Engineer: The target is a DUF6950 domain-containing protein from Micavibrio aeruginosavorus.

Target sequence: MIHKLKNWPGAFASALSHAQSKPFIWGENDCCLFACNCILAITGVDLARTFRGYNTANEATAHIAGYGGLYELVSAICREHGMPEIPPRQARRGDPVLFEGGFGLTLGICVGDKIVAPGRNSLSSYGILKGLHAWRIE

Starting minibinder: SLEEDQDLFDFAMETADDYAKKAKRNGYEEAFVKQMRDMIDMAKKNGLDTTSGEKHFEEALKIVQ

Predicted complex (target, then binder):
Amino acid sequence: MIHKLKNWPGAFASALSHAQSKPFIWGENDCCLFACNCILAITGVDLARTFRGYNTANEATAHIAGYGGLYELVSAICREHGMPEIPPRQARRGDPVLFEGGFGLTLGICVGDKIVAPGRNSLSSYGILKGLHAWRIE
Amino acid sequence: SLEEDQDLFDFAMETADDYAKKAKRNGYEEAFVKQMRDMIDMAKKNGLDTTSGEKHFEEALKIVQ
């Protein structure tokens, strides 16, 4: 059962600040890895561990295909770690939220009334009502 | 916004050649091509201008073929 660390608000704020200063980079600061970096800071668990090291974005793409799509992959990982699927409107700060981005299904992180994900040079934000699926981190 | 989505899409496609080189080196050519085609298709559906991105994709295809 994954859960938030004692000092998670500071760790989350630091992860957001770090991501805010980075450009979009395939396999480093893309939507999936950004979300996993935030969850790692919040919980100490790296949900991207199996596809981080040597094949970055290409490995993530292959894992997505193996599950039949991004929703299927994220759903399976979240179920495995005890993160129940919730309505996006019930998402809290730090919860992953899946939404339809400008060029495909995108994983972001809830910061309250908004979802954030990497933009070109900083984080882009979207209203929480754009969320399609979300998962709770206790 | 549509403007931010357009800017990100263009930038992602502009850097696709580096991504393609990694895909070829590591044996993920098919996954790369599918991902790029899906991104372009969805960008069109969402009203983005894909002209520049398609040209970059064509160049990146040469790397993986």

Analyst: Every structure and binding outcome here is a prediction, and none is measured.

Engineer: In the binder, Ser1 has no steady target contact, while Ala12 lies against target Phe24 and Trp26. Is predicted binding lower or higher after Ser1→Asn + Ala12→His?

Analyst: Higher, so this design becomes the template. Asn1 hydrogen-bonds to the backbone of target Ser125 and touches Tyr126, while His12 reaches Phe103 as well as Phe24 and Trp26. A ring plausibly suits that aromatic patch, but either change could be responsible.

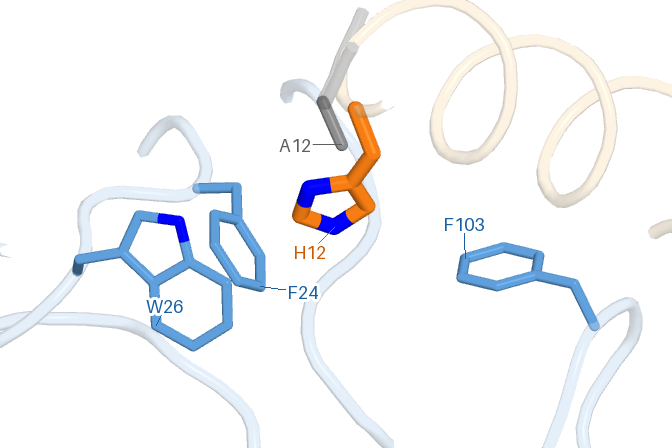
Ala12→His beside target Phe24, Trp26 and Phe103, with the old side chain gray, the new one orange and target residues blue. Only one of the repeated predictions is pictured each time, with dashes for its possible hydrogen bonds; the discussion ignores those that don't recur across predictions.

Engineer: Tyr28 rests on target Asn58, and Leu48 on target Gly102 and Phe103. Is Tyr28→Phe + Leu48→Asn predicted to bind more strongly or weakly than the template?

Analyst: Far more weakly, with no reliable placement on the target. One change removes a hydroxyl and the other puts a polar amide beside an aromatic ring; their effects can't be separated.

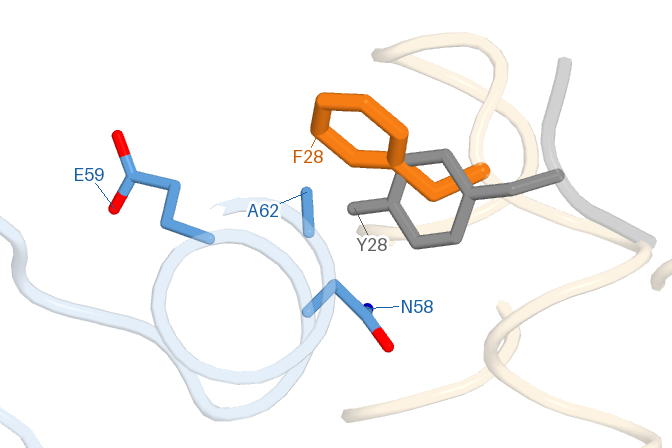
Tyr28→Phe with target Asn58, Glu59 and Ala62.

Engineer: Asp7 forms a salt bridge with target Arg120, and Met39 contacts target Phe103. What does Asp7→Gly + Met39→Gln do to modelled binding?

Analyst: It impairs it greatly. Gly7 hardly reaches Arg120, though Gln39 still meets Phe103. The lost charge pair, a helix loosened by glycine or added polarity beside Phe103 could each contribute.

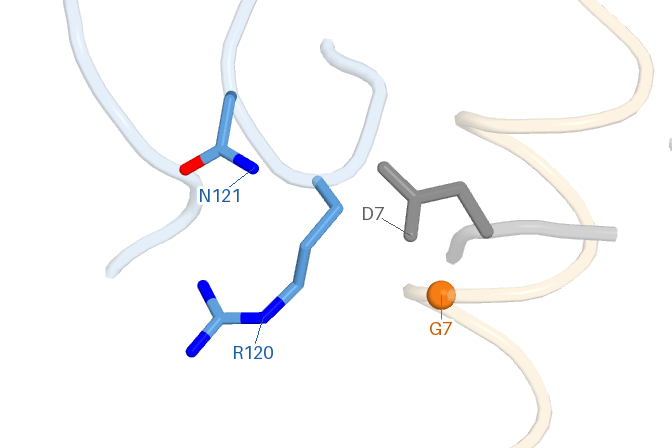
Asp7→Gly with target Arg120 and Asn121.

Engineer: Tyr19 hydrogen-bonds to target Trp26 and lies against both it and Ala57. How should Tyr19→Asp rank against the template in predicted binding?

Analyst: About level, so Tyr19 stays. Asp19 gives up those contacts and makes a backbone hydrogen bond to target Asn58. The ring seems dispensable here.

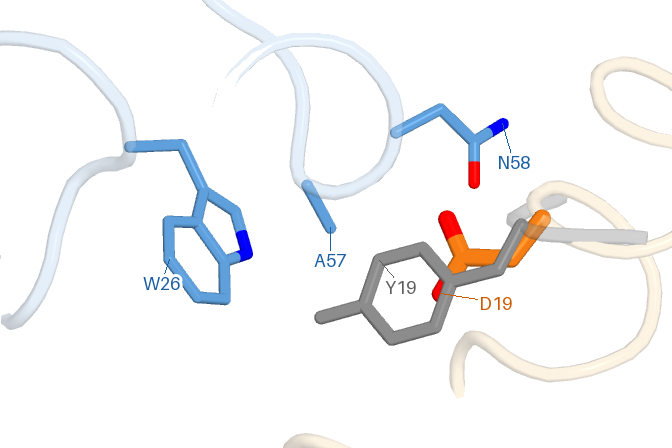
Tyr19→Asp with target Trp26, Ala57 and Asn58.

Engineer: Lys22 touches target Thr56. Would ordering Lys22→Gln give me a better binder?

Analyst: Yes, a better one by prediction, and it is the new template. Gln22 touches the same threonine, so the contacts don't explain the gain.

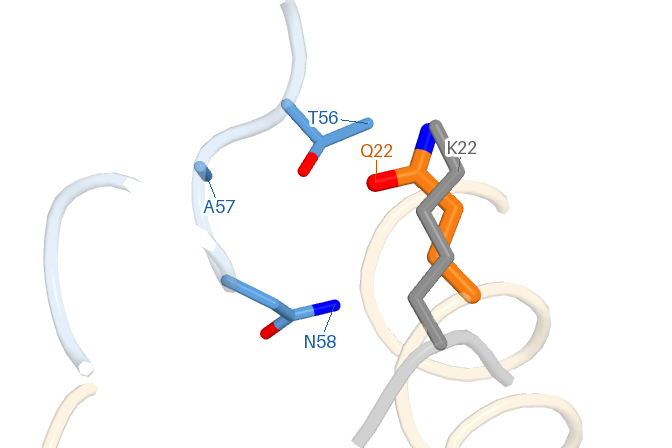
Lys22→Gln with target Thr56, Ala57 and Asn58.

Engineer: Phe11 sits against target Phe24 and Arg120. Does Phe11→Asn lower or raise predicted binding?

Analyst: It lowers it sharply, leaving no trustworthy bound arrangement. A small amide probably can't replace the broad surface that a ring offers the target's phenylalanine and arginine.

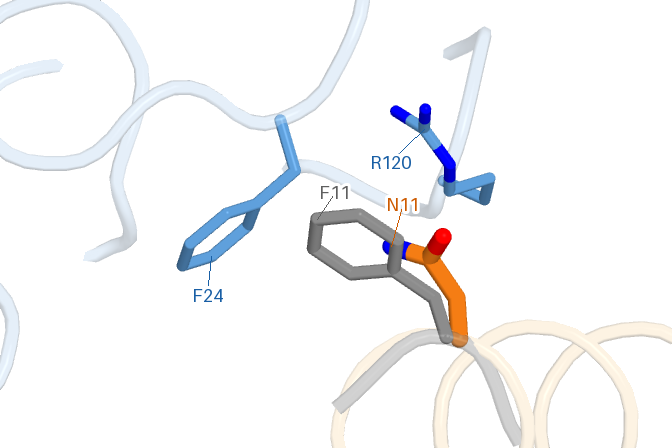
Phe11→Asn, overlaid on the template's pose, with target Phe24 and Arg120.

Engineer: Asn1 bonds to the backbone of target Ser125, and Tyr19 contacts target Trp26, Ala57 and Asn58. Is Asn1→Lys + Tyr19→Phe a stronger or weaker binder in the predictions?

Analyst: A much weaker one, whose position on the target is uncertain. Phenylalanine lacks tyrosine's hydroxyl, yet Asp19 is tolerated without the Trp26 hydrogen bond. That casts some suspicion on Lys1, though neither change is isolated.

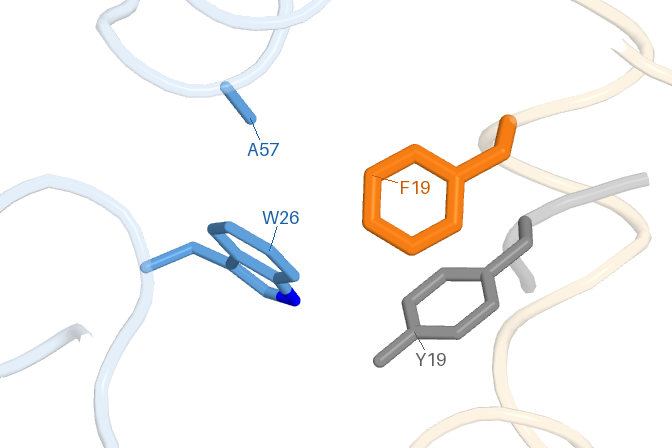
Tyr19→Phe with target Trp26 and Ala57.

Engineer: Back to Phe11, against target Phe24 and Arg120. Explain what Phe11→Trp does to predicted binding.

Analyst: It leaves it essentially unchanged, and the template keeps Phe11. Trp11 meets the same two residues, suggesting that either aromatic ring can serve.

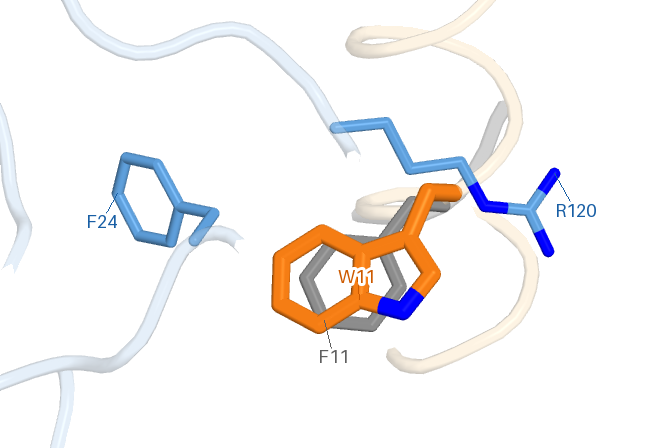
Phe11→Trp with target Phe24 and Arg120.

Engineer: Met39 touches only Phe103 on the target. Where does Met39→Trp rank in computed binding?

Analyst: Above the template, which it replaces. Trp39 contacts target Trp26 as well as Phe103. Its wide indole ring probably spans the two aromatics better than a slender methionine does.

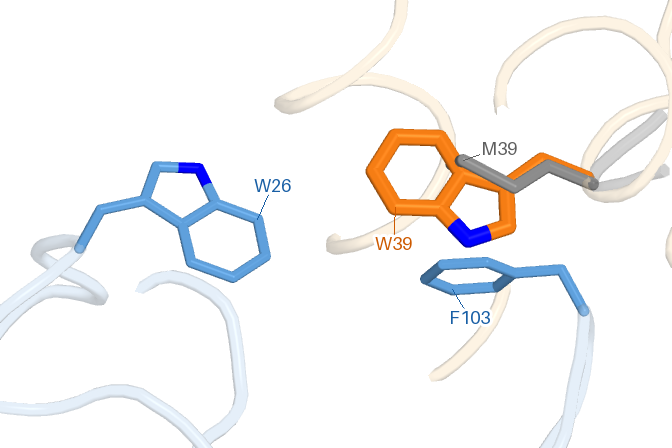
Met39→Trp with target Trp26 and Phe103.

Engineer: Thr15 has no consistent target contact in the template. Would Thr15→Gln be a better binder to order?

Analyst: No, it is predicted to be equivalent, so Thr15 remains. Gln15 finds no steady partner either, which likely explains the indifference.

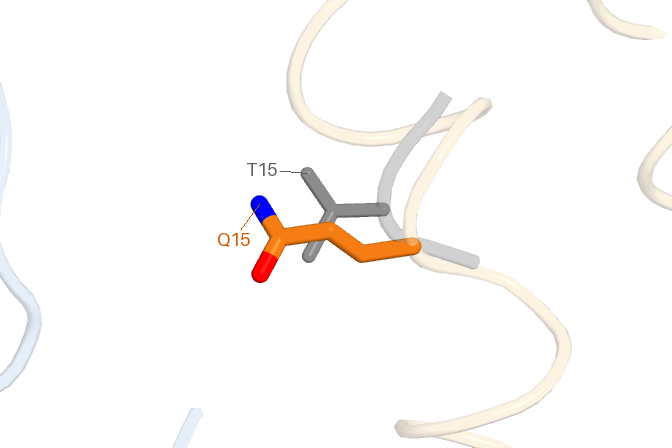
Thr15→Gln, with no target residue close enough to be drawn.

Engineer: Tyr28 now rests on target Asn58 and Ala62. Is expected binding lower or higher after Tyr28→Leu?

Analyst: Neither; it is about the same, and Tyr28 stays. Leu28 keeps only the Asn58 contact. Apparently neither ring nor hydroxyl is essential, which points tentatively to Leu48→Asn in the earlier pair.

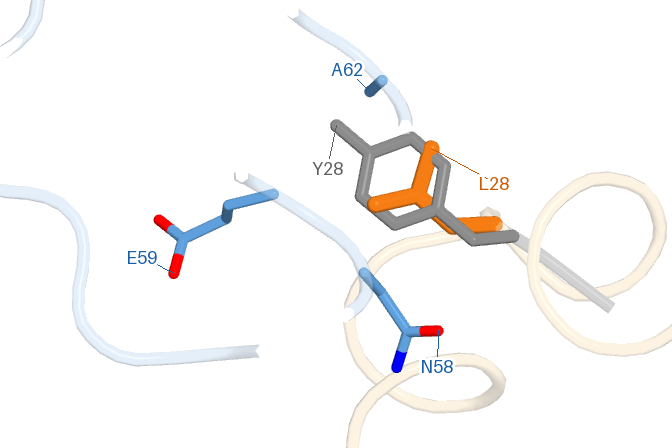
Tyr28→Leu with target Asn58, Glu59 and Ala62.

Engineer: Glu4 lies against target Ser124, and Leu48 against target Phe103. Which describes Glu4→Ile + Leu48→Phe, stronger or weaker?

Analyst: Far weaker, by prediction. Ile4 still touches Ser124, but Phe48 contacts Gly102 instead of Phe103, and binder Asn46 loses its hydrogen bond to the backbone of target Gly101. The ring may crowd that loop, or isoleucine may suit the serine poorly.

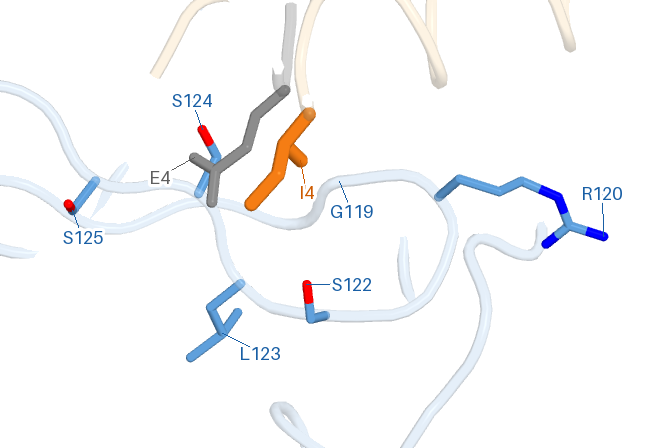
Glu4→Ile with target Gly119, Arg120, Ser122, Leu123, Ser124 and Ser125.

Engineer: Leu8 nestles among target Phe24, Phe103, Gly119 and Arg120, and Glu14 forms a salt bridge with that arginine. How does Leu8→Met + Glu14→Pro affect modelled binding?

Analyst: It impairs it severely, and no dependable complex emerges. Proline removes the charge and tends to break helices, making it the likelier cause, but methionine may also fit less snugly.

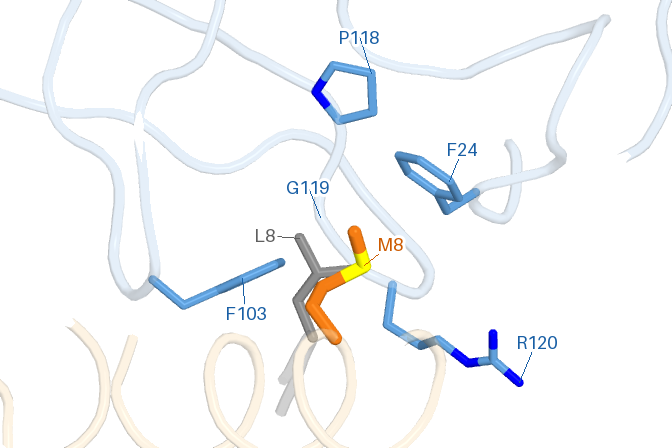
Leu8→Met with target Phe24, Phe103, Pro118, Gly119 and Arg120.

Engineer: Phe11 still contacts target Phe24 and Arg120, while Ala31 has no steady target partner. How does Phe11→Trp + Ala31→Ile rank in predicted binding?

Analyst: Above the template, and both changes carry forward. Trp11 keeps the same partners, while Ile31 reaches target Thr61 and Ala62. Binder Gln35 also settles against Thr61, though Glu14 loses its salt bridge. Since Phe11→Trp alone is neutral on an earlier template, the added nonpolar contact from Ile31 probably supplies the gain.

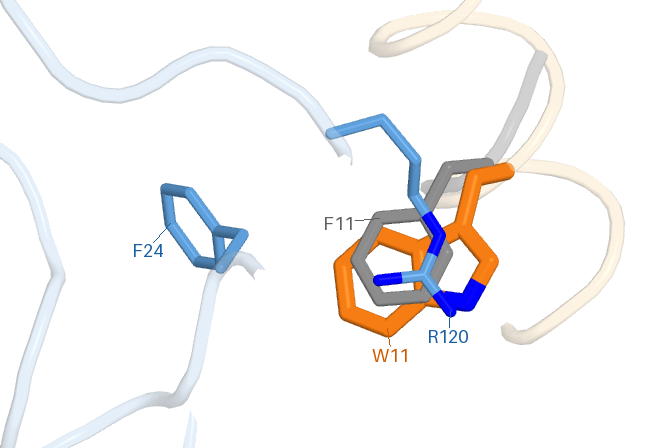
Phe11→Trp with target Phe24 and Arg120.

Engineer: Phe32 only grazes target Asn58, and Gln65 makes no steady target contact. Would ordering Phe32→Trp + Gln65→Asn get me a better binder?

Analyst: No, a worse one is predicted. Trp32 still just brushes Asn58 and Asn65 finds no partner, so the contacts leave the drop unexplained.

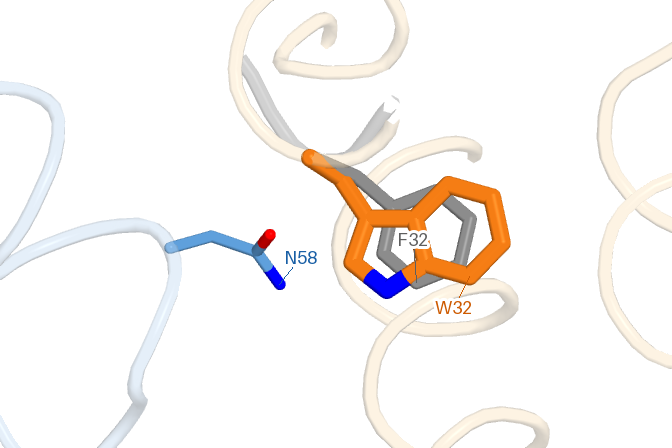
Phe32→Trp with target Asn58.

Engineer: Trp39 spans target Trp26 and Phe103. Is predicted binding lower or higher with Trp39→Met?

Analyst: Lower, so Trp39 stays. Met39 keeps Phe103 but loses Trp26. This mirrors the forward change and supports the idea that reaching both rings matters.

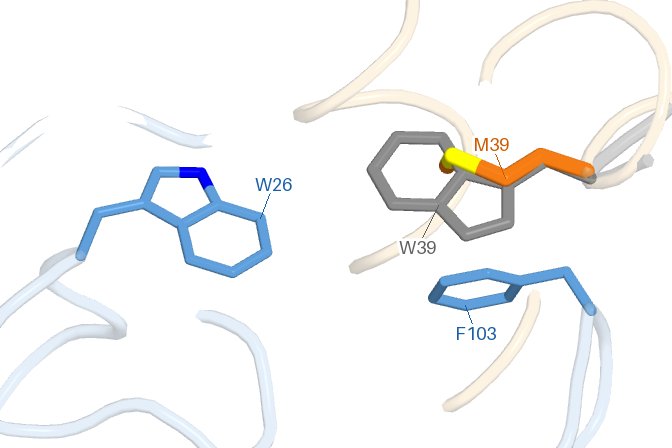
Trp39→Met with target Trp26 and Phe103.

Engineer: Gln35 rests on target Thr61 and hydrogen-bonds to it, while Ala43 scarcely touches target Gly102 and Phe103. Is Gln35→Asp + Ala43→Asp modelled as stronger or weaker?

Analyst: Much weaker, with no convincing placement. Asp35 may be too short to reach Thr61, and Asp43 would bring a charge near a nonpolar surface. Either could be at fault.

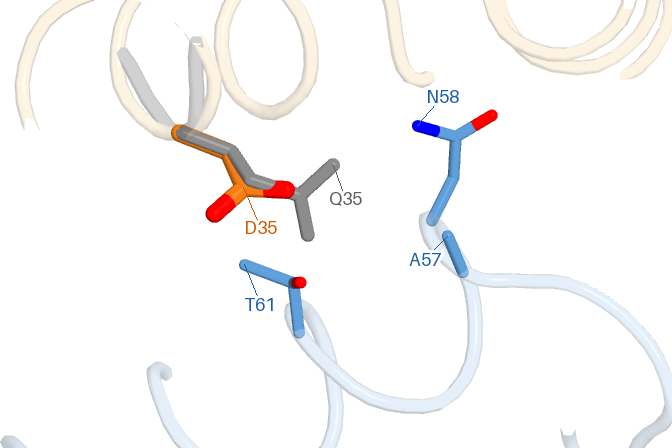
Gln35→Asp, overlaid on the template's pose, with target Ala57, Asn58 and Thr61.

Engineer: Asp7 lies against target Arg120. What does Asp7→Tyr do to expected binding?

Analyst: It impairs it greatly, and the binder has no well-defined position. As with glycine, the negative charge beside the arginine is gone. That may matter, although the current template shows no salt bridge there and tyrosine's bulk could also interfere.

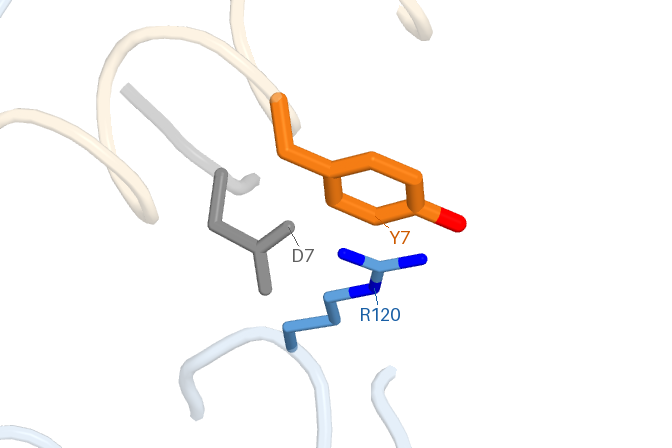
Asp7→Tyr with target Arg120.

Engineer: Tyr28 now contacts target Asn58, Glu59 and Ala62. How should Tyr28→Met rank in predicted binding?

Analyst: Level with the template, which stays as it is. Met28 keeps Asn58 and Glu59 but loses Ala62. As with leucine, a sizeable nonaromatic side chain seems sufficient.

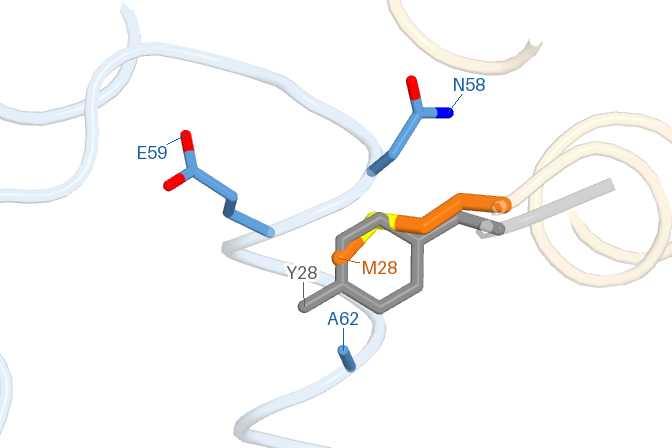
Tyr28→Met with target Asn58, Glu59 and Ala62.

Engineer: Which design is best overall?

Analyst: The one carrying Ser1→Asn + Phe11→Trp + Ala12→His + Lys22→Gln + Ala31→Ile + Met39→Trp. It is predicted to bind far better than the start, with a confidently modelled interface.

Final sequence: NLEEDQDLFDWHMETADDYAKQAKRNGYEEIFVKQMRDWIDMAKKNGLDTTSGEKHFEEALKIVQ

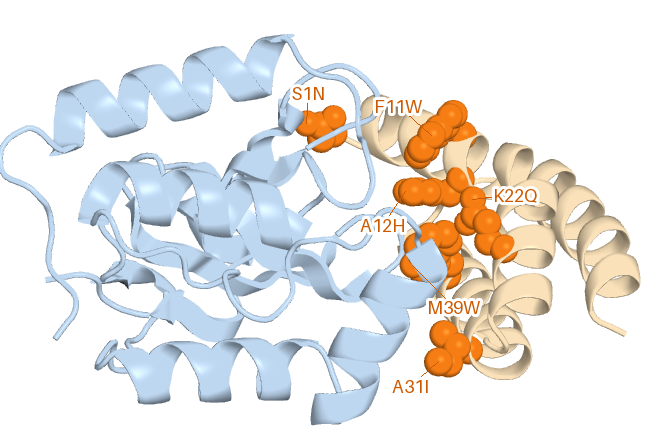
The whole final complex, with the target pale blue, the binder pale orange and side chains that differ from the start as orange spheres.

Engineer: What does this target want from a binder?

Analyst: The predictions favor covering the target's aromatic patch of Phe24, Trp26 and Phe103. Binder Leu8, Phe9, His12, Met42 and Leu48 contribute to that cover, but the clearest preferences are an aromatic ring at 11, against Phe24 and Arg120, and tryptophan at 39, bridging Trp26 and Phe103.

Around the patch, they favor Asp7 beside target Arg120, Gln22 beside Thr56 and probably Ile31 against Thr61 and Ala62. Binder Asn1, Glu4, Gln35 and Asn46 supply hydrogen bonds, though their individual worth is untested. There is more freedom at binder position 15, which accepts glutamine, 19, which accepts aspartate, and 28, which accepts leucine or methionine.

The predictions argue against a small polar residue at 11, tyrosine at 7 and methionine in place of Trp39. With less certainty, because these changes come in pairs, they also discourage replacing Leu48, putting glycine or proline in the first helix, and placing aspartates at 35 and 43.